The target is a polyketide cyclase from Kocuria, possibly a single domain of the protein. The starting design is an 85-residue helical minibinder.

Target sequence: MTAQPTGRLDPAGHLVLSRTLPAPLEELWAAVTDPGRLGRWYGTWSGDPSSGRVGVLMTAEGADRPEPVLLRRCAPPRHLAVTLGTTADAWRVDLDLEDGDGTTVVRLTHRYPAAGDLDSVGPGWEYYLDRMVAAESGRDPDELDFARDYHPAMAQYYRALADELHARG

Starting design: SVKEEIREILEYLIEKADETFKDNPEEREIIKEELREMMEKIPPSELKNAEVVRLYRRLSQIRSLIDKEEFDDLKELAYEVIEEL

Predicted complex (target, then binder):
């Protein structure tokens, strides 16, 4: 299985990746918000979302300790904005779902990445989004091989995006 | 081993980063390059895929903190990653 990089920079300098799945909007919303569903490709979560904060156990990485995730906005079934961590370095990520003609587009926006971070965050998001597609398509996400197909394989592509981002500044 | 090399870089960051990087930007760039090299040589034959992804993500976060000069957060994360090794 040969993955291809998909990430693009938007006009504001955000990194944007998308996947299109042949499933209803509500099914994909569950894939990103339900603890059992998210746990199949990313990690399980627990806690009280109304507090604005949950703990995510990164099951895809074999983690044994939850990490904090701040819920900046949740507008079911179309928009989720989170901060992955509680520190100044914490990555801000938006998920937007758009229904189409029998399909749903899941769009991930990593806001304002540093140009120097693109060669690492890009392949990481490609990997996790491909895990989501696998899980939602009845395939095994654990068959994806990160070191073979994602990093360093995609690093050159993302360094070119970093050069583009740097040139804009 | 790659894990020992990672530990050494993280211990250096805990001990020296907040004083050194503010006054010595060339040292910051040297360490960032060392981390980039480590991320490229995480050995898939010695680690399961999940462990490779975990180390990769953690080192990505460390690199990002170096660029942002958030040294208290950097030390805290470095301690966490050392415990995961």
């Amino acid at each position: 299985m040969t993955a291809q990089p998909t990430g693009r920079l938007d006009p504001a300098g955000h990194l944007v990746l998308s996947r299109t799945l042949p499933a209803p909007l509500e099914e994909l919303w569950a894939a990103v918000t339900d603890p059992g569903r998210l746990g199949r490709w990313y990690g399980t979560w627990s806690g009280d979302p109304s507090s604005g904060r949950v703990g995510v156990l990164m099951t895809a990485e074999g983690a044994d300790r939850p990490e904090p995730v701040l819920l900046r906005r949740c507008a079911p079934p179309r928009h989720l904005a989170v901060t992955l961590g509680t520190t100044a370095d914490a990555w801000r990520v938006d998920l937007d779902l758009e229904d189409g003609d029998g399909t749903t587009v899941v769009r991930l926006t990593h806001r304002y990445p540093a140009a120097g971070d693109l060669d690492s965050v890009g392949p990481g998001w490609e990997y996790y989004l491909d895990r989501m597609v696998a899980a939602e398509s009845g395939r095994d996400p654990d068959e994806l091989d990160f070191a073979r197909d994602y990093h360093p394989a995609m690093a050159q592509y993302y360094r070119a995006l970093a050069d583009e981002l740097h040139a804009r500044g | 081993s790659v894990k020992e090399e990672i530990r050494e870089i993280l211990e250096y960051l805990i001990e020296k980063a907040d004083e050194t990087f503010k006054d010595n930007p060339e040292e910051r760039e040297i360490i960032k390059e060392e981390l980039r090299e480590m991320m490229e040589k995480i050995p898939p034959s010695e680690l399961k895929n999940a462990e490779v992804v975990r180390l990769y993500r953690r080192l990505s976060q460390i690199r990002s903190l170096i660029d942002k000069e958030e040294f208290d957060d950097l030390k805290e994360l470095a301690y966490e990653v050392i415990e995961e090794l």

The binder lays its third helix across the target, with help from its second and fourth. Along that helix, Asn49, Val53 and Tyr56 meet an aromatic patch made of target Tyr127, Tyr128, Phe146 and His151. Binder Arg57 pairs with target Glu61 and Glu67, while binder Ser60 and Gln61 rest against target Trp91. All structures and changes in binding described here come from computation, not experiment.

## Candidate 1: The middle of helix 3

Problem: What does p.Val53Tyr/p.Tyr56Leu/p.Arg57Lys do to the starting design?

Solution: Predicted affinity falls sharply, so the start is kept. Binder Tyr53 loses valine's contact with target Glu61 and Tyr127, Leu56 no longer reaches target Ser120, and Lys57 pairs with target Glu61 but not Glu67. The bulky tyrosine may fit poorly, though any of the three could be responsible.

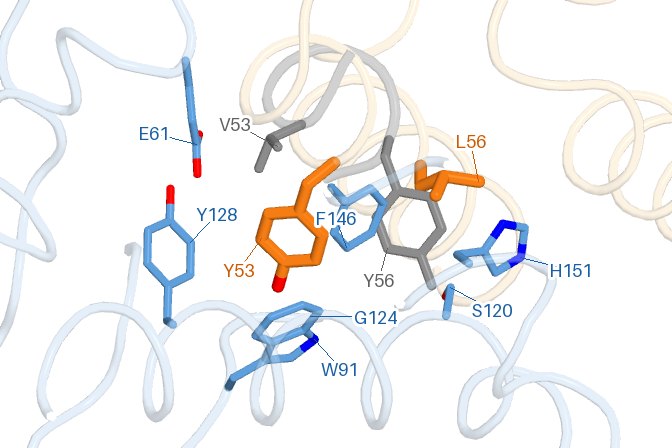
p.Val53Tyr and p.Tyr56Leu near target Tyr128, Phe146 and His151, with old side chains gray, new ones orange and target residues blue. These views use one predicted model apiece and draw its polar contacts as dashes; the text goes by what most predictions agree on, which may be fewer bonds.

## Candidate 2: One hydroxyl

Problem: How does p.Tyr56Phe fare on its own?

Solution: It is predicted to be advantageous and becomes the best design so far. The ring keeps its place against target Ser120, Phe146 and His151, but the hydrogen bonds to the backbone of target Asp119 and Ser120 disappear. Perhaps those bonds did not repay the cost of taking a hydroxyl out of water.

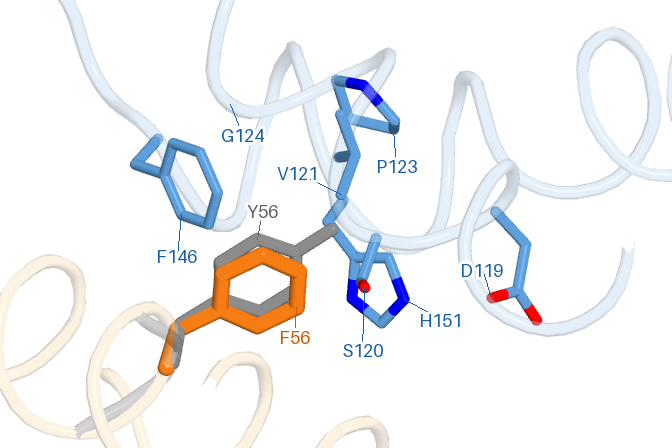
p.Tyr56Phe among target Asp119, Ser120, Phe146 and His151.

## Candidate 3: Early in helix 3

Problem: With Phe56 in place, what comes of p.Asn49Gly/p.Val53Ile/p.Arg58Ala?

Solution: The set is computed to be strongly unfavorable and is dropped. Binder Asn49 was hydrogen-bonded to target Tyr127 and the backbone of Leu144 and Phe146, which glycine cannot reproduce. Ile53 loses target Tyr128, and Ala58 gives up a salt bridge to target Glu67. Losing these polar anchors is a plausible cause.

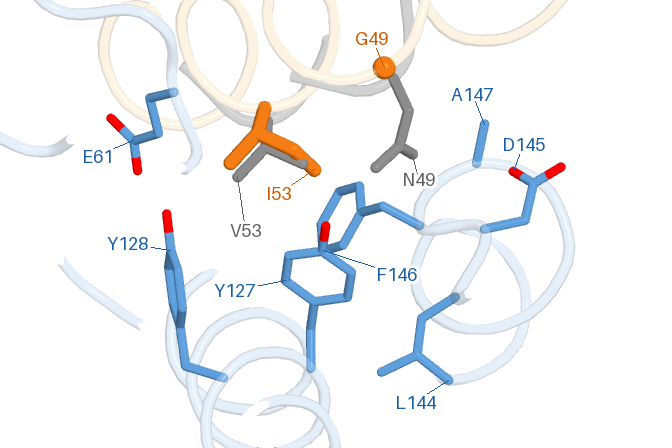
p.Val53Ile and p.Asn49Gly beside target Tyr127, Tyr128, Leu144 and Phe146.

## Candidate 4: Along helix 3

Problem: How does the design respond to p.Ala50Lys/p.Gln61His/p.Lys68Leu?

Solution: Predicted affinity rises, and all three mutations join Phe56 in the best design so far. Binder His61 keeps glutamine's contact with target Trp91, adds Gly85 and hydrogen-bonds to the backbone of Leu84. Leu68 extends lysine's contact with target Asp89 to Ala90, while Lys50, like alanine, touches target Glu61. A closer fit around these loops may explain the gain, but the credit belongs to the set.

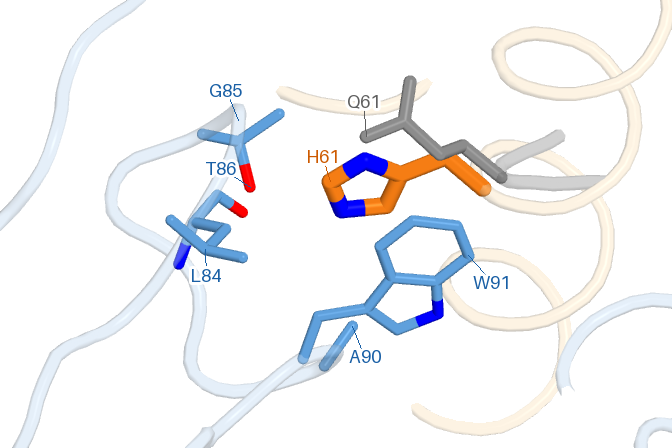
p.Gln61His with target Leu84, Gly85 and Trp91.

## Candidate 5: A loop proline

Problem: What about p.Pro43Leu, between helices 2 and 3?

Solution: It is predicted to be tolerated, with no gain, and is not kept. Proline had no steady partner, whereas leucine reaches target Phe146, Ala147 and His151. Neighboring binder Pro44 loses target Ala147, so the changes may cancel.

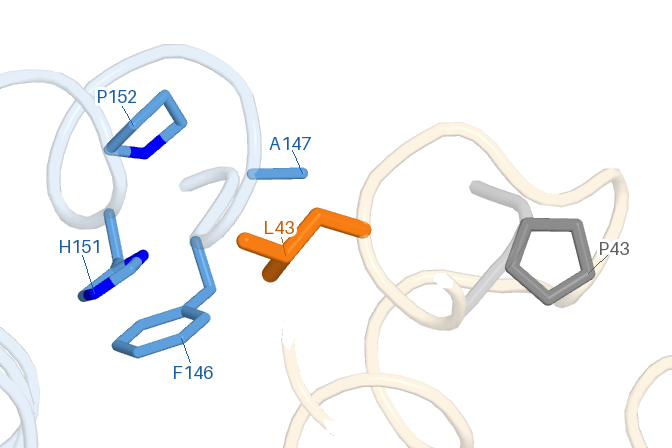
p.Pro43Leu near target Phe146, Ala147 and His151, with the old binder overlaid on the new pose.

## Candidate 6: Across helices 3 and 4

Problem: Does p.Ser64Ala/p.Asp67Arg/p.Asp73Glu shift the balance?

Solution: Predicted affinity holds level, and the best design so far stands. Binder Arg67 turns a like-charge encounter with target Asp117 into a salt bridge, but Ala64 gives up serine's hydrogen bonds to target Trp91 and Asp117. Glu73 preserves the bond to the backbone of target Ala88. Gains and losses may offset each other.

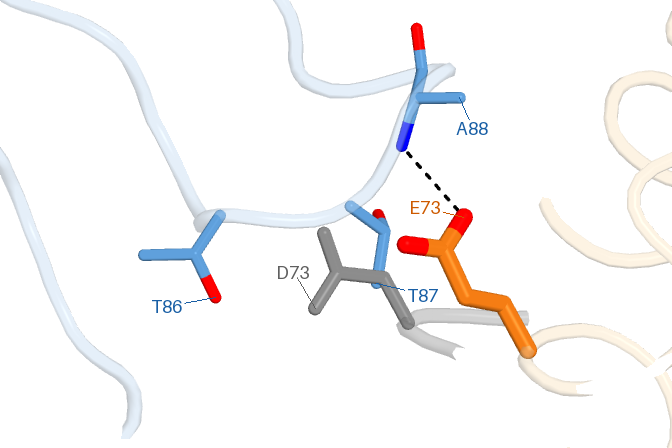
p.Asp73Glu beside target Thr86, Thr87 and Ala88.

## Candidate 7: Earlier side chains revisited

Problem: What happens with p.Phe56Tyr/p.His61Gln/p.Leu68Lys?

Solution: This reversal is predicted to be severely damaging and is discarded. Binder Tyr56 regains its backbone hydrogen bonds, while Gln61 loses target Leu84 and Gly85, and Lys68 loses target Ala90. Only Lys50 now differs from the start, so it seems unable to sustain the earlier gains alone.

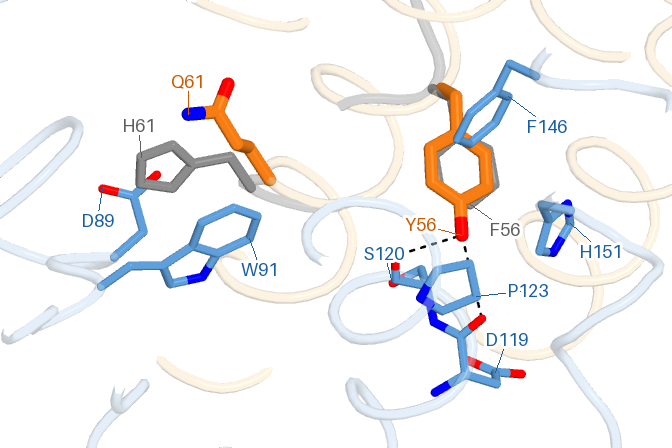
p.Phe56Tyr and p.His61Gln with target Trp91, Asp119, Ser120 and Phe146.

## Candidate 8: Across helices 2 and 3

Problem: Where does p.Glu40Gly/p.Ser60Ile/p.Asp67Arg leave the design?

Solution: It is computed to be neutral and is not adopted. Binder Gly40 forfeits a salt bridge with target Arg159, while Arg67 makes one with target Asp117. Ile60 trades a hydrogen bond to target Ser120 for nonpolar contact with Ser120 and Val121. The Arg159 pairing appears dispensable in this combination.

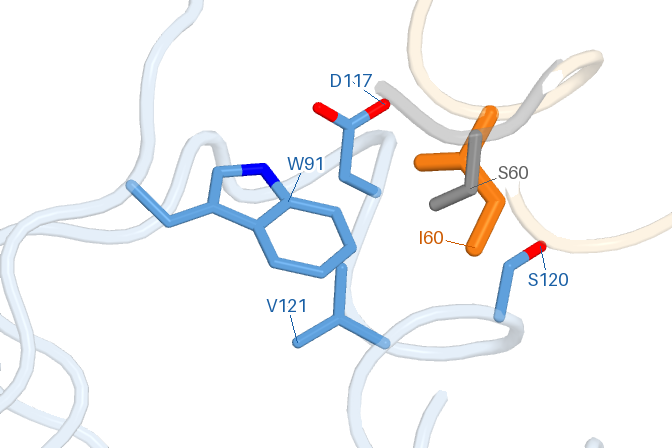
p.Ser60Ile among target Trp91, Ser120 and Val121.

## Candidate 9: Moving arginines

Problem: What is the effect of p.Arg54Met/p.Arg63Ile/p.Glu70Arg?

Solution: Predicted affinity falls steeply, and the set is rejected. Binder Met54 still touches target Glu61 but cannot form arginine's salt bridges with Glu61 and Glu67. Ile63 loses the links to target Gly116 and Asp117, and Arg70 only grazes target Ala88. These acidic patches probably favor positive partners.

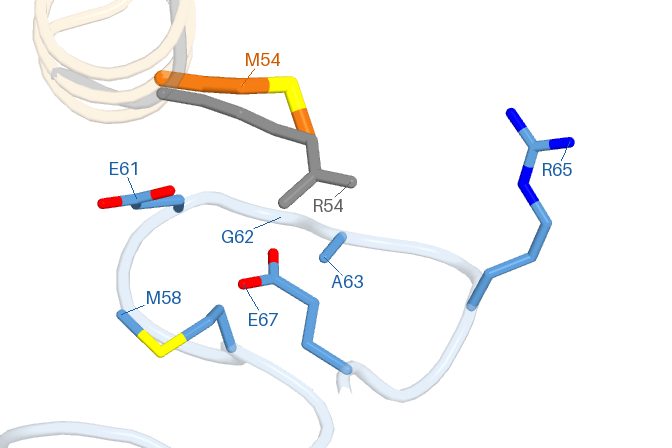
p.Arg54Met near target Glu61, Ala63 and Glu67.

## Candidate 10: Positions 49, 50 and 57

Problem: How does p.Asn49Val/p.Lys50Asn/p.Arg57Phe compare?

Solution: It is computed to be highly unfavorable and goes no further. Binder Val49 cannot make asparagine's hydrogen bonds. Phe57 touches target Trp91 and Gly124 but abandons the salt bridges to Glu61 and Glu67, while Asn50 stays against target Glu61. Nonpolar side chains seem poor substitutes at 49 and 57, although neither is tested alone.

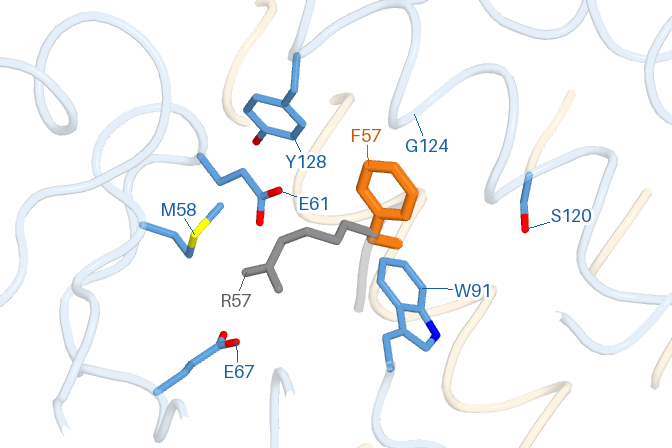
p.Arg57Phe with target Glu61, Glu67, Trp91 and Gly124.

## Candidate 11: Positions 57, 61 and 67

Problem: What follows from p.Arg57Lys/p.His61Ile/p.Asp67Tyr?

Solution: Predicted affinity falls, so nothing is carried forward. Binder Lys57 keeps the salt bridges but loses target Met58 and Trp91, suggesting that arginine offers more than charge. Ile61 loses histidine's contacts and finds no lasting replacement. A new hydrogen bond from Tyr67 to target Asp117 apparently cannot compensate.

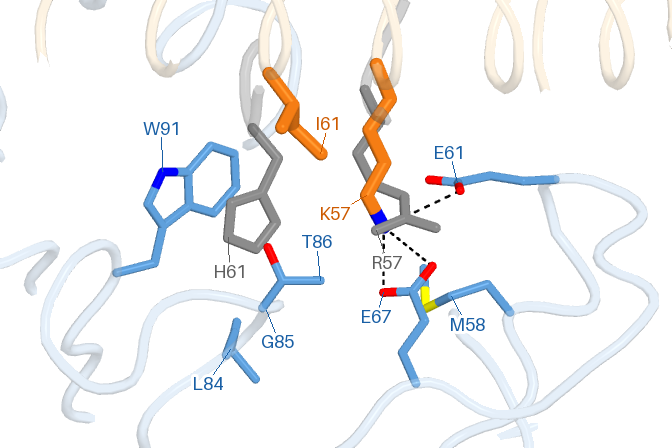
p.Arg57Lys and p.His61Ile near target Met58, Glu61, Leu84 and Trp91.

## Candidate 12: Three acidic residues

Problem: What does p.Asp67Arg/p.Asp73Leu/p.Glu80Lys bring?

Solution: The combination is predicted to be damaging and is set aside. Binder Leu73 touches target Thr87 but lacks aspartate's bond to the Ala88 backbone, and Lys80 loses glutamate's contact with target Arg65. Arg67 again pairs with target Asp117. Since it also appears in neutral candidates, suspicion falls on the helix 4 mutations.

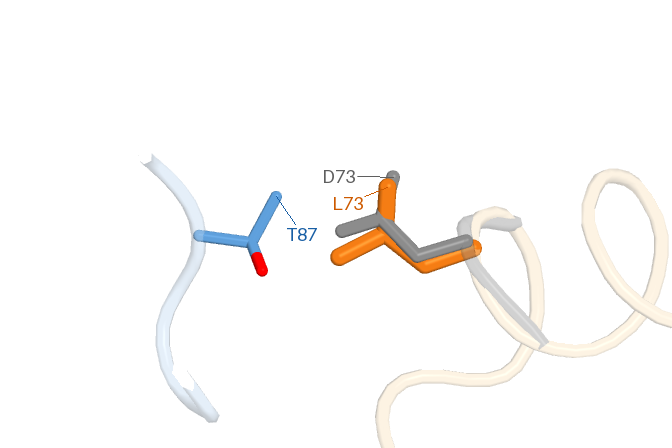
p.Asp73Leu beside target Thr87, with the old binder overlaid on the new pose.

## Candidate 13: Positions 40, 64 and 80

Problem: How does p.Glu40Gln/p.Ser64Ala/p.Glu80Arg turn out?

Solution: It is predicted to be tolerated, without displacing the best design so far. Binder Gln40 exchanges the salt bridge to target Arg159 for contact with His151, and Ala64 again sheds serine's hydrogen bonds. Arg80 pairs with target Asp64 and bonds to the Arg65 backbone, though repulsion from Arg65 itself may limit any benefit.

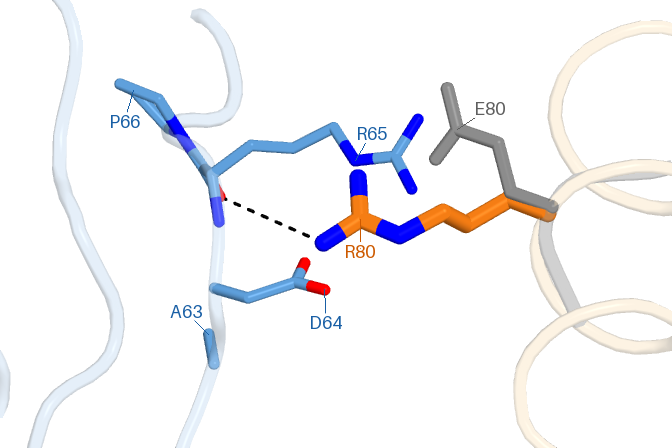
p.Glu80Arg next to target Asp64 and Arg65.

## Candidate 14: Moving a lysine

Problem: What changes with p.Lys32Val/p.Ser60Ile/p.His61Lys?

Solution: Predicted affinity is essentially unchanged, and the mutations are not retained. Binder Val32 loses a salt bridge to target Asp117, and Ile60 again reaches target Val121. Lys61 gives up histidine's contacts but pairs with target Asp89, which may be a workable alternative.

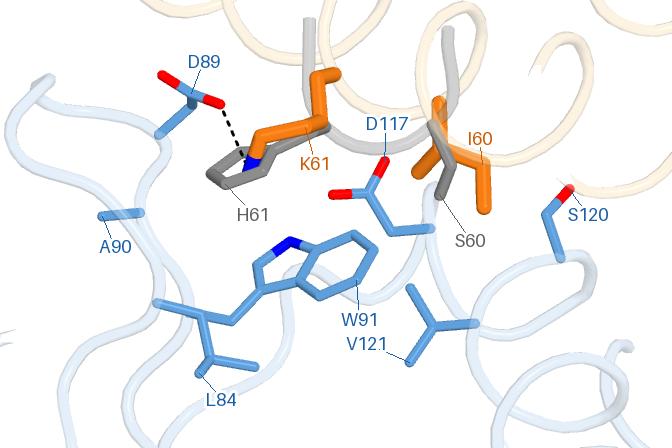
p.His61Lys and p.Ser60Ile with target Asp89, Trp91 and Val121.

## Candidate 15: Position 60 alone

Problem: What does p.Ser60Ile do by itself?

Solution: The computed effect is neutral, so serine stays. Isoleucine lies against target Trp91, Ser120 and Val121, but serine's hydrogen bond goes, and binder Arg57 loses target Met58 and Trp91. The added nonpolar contact seems only to break even.

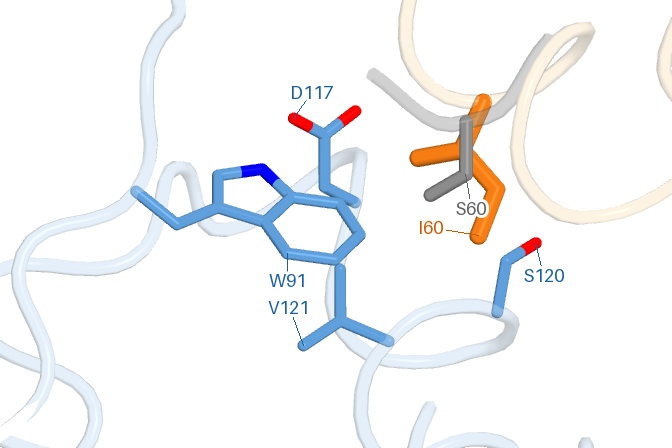
p.Ser60Ile beside target Trp91, Asp117, Ser120 and Val121.

## Candidate 16: A ring at position 60

Problem: How does the interface take p.Ser60Phe/p.His61Lys/p.Asp67Arg?

Solution: The set is computed to be unfavorable and is left behind. Binder Phe60 spreads across target Trp91, Asp117, Ser120 and Val121, while Lys61 and Arg67 pair with target Asp89 and Asp117, respectively. The contacts offer no clear cause. Both basic residues occur in neutral candidates, so the ring may be too large.

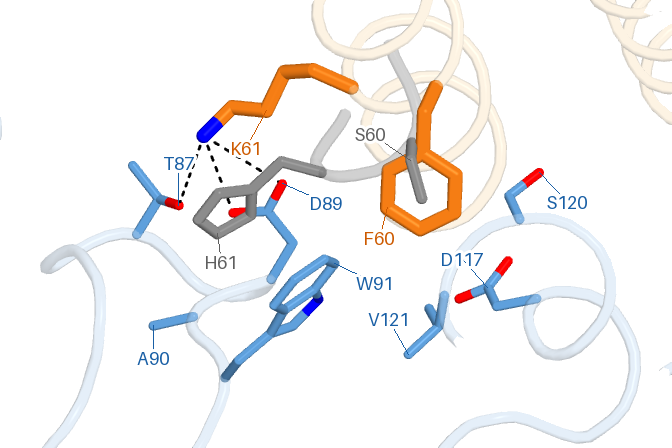
p.Ser60Phe and p.His61Lys among target Asp89, Trp91, Asp117 and Ser120.

## Candidate 17: Positions 50, 56 and 80

Problem: What results from p.Lys50Val/p.Phe56Ser/p.Glu80Trp?

Solution: Predicted affinity falls, and the best design so far remains. Binder Val50 adds contact with target Ala60, and Trp80 with target Glu67. Ser56, however, keeps only target Phe146, losing Ser120 and His151. Removing the ring is a likely cause, though it is not isolated.

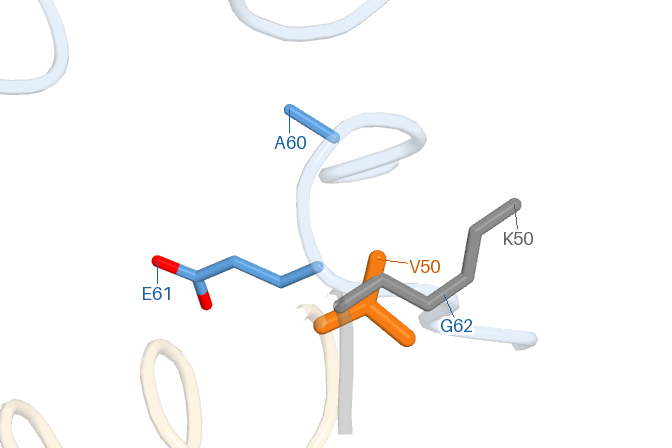
p.Lys50Val near target Ala60, Glu61 and Gly62.

## What this target wants

The overall best is candidate 4, carrying p.Ala50Lys/p.Tyr56Phe/p.Gln61His/p.Lys68Leu. It is predicted to bind far better than the start, with a confidently modelled interface.

Final design: SVKEEIREILEYLIEKADETFKDNPEEREIIKEELREMMEKIPPSELKNKEVVRLFRRLSHIRSLIDLEEFDDLKELAYEVIEEL

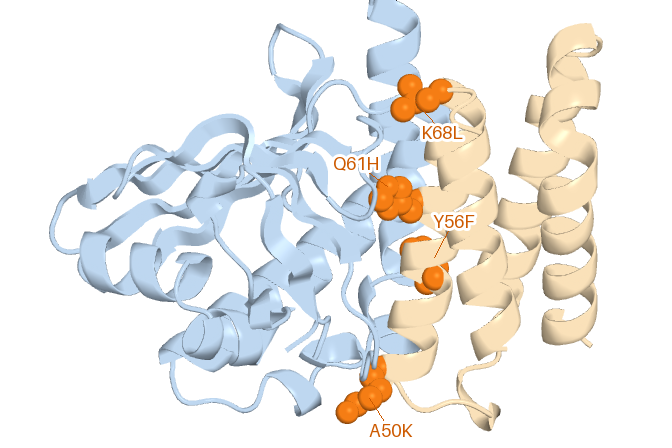
The final complex, with the target pale blue, the binder pale orange and side chains that differ from the start as orange spheres.

The predictions favor an interface carried by helix 3. The clearest preference is phenylalanine at binder position 56, against target Phe146 and His151. Evidence from combined mutations supports a hydrogen-bonding Asn49 and compact Val53 at the aromatic patch, Arg54 and Arg57 facing target Glu61 and Glu67, and Arg63 near target Asp117. It also favors His61 beside target Trp91 together with Leu68 against target Ala90, and an acidic residue at binder position 73 to bond with the target's Ala88 backbone.

Binder positions 32, 40, 43, 64 and 67 look more forgiving, and 60 accepts serine or isoleucine. The predictions argue against stripping the polar anchors, shrinking the ring at 56 or restoring its hydroxyl, and placing large aromatics at 53 or 60. Extra contacts alone do not reliably raise predicted affinity.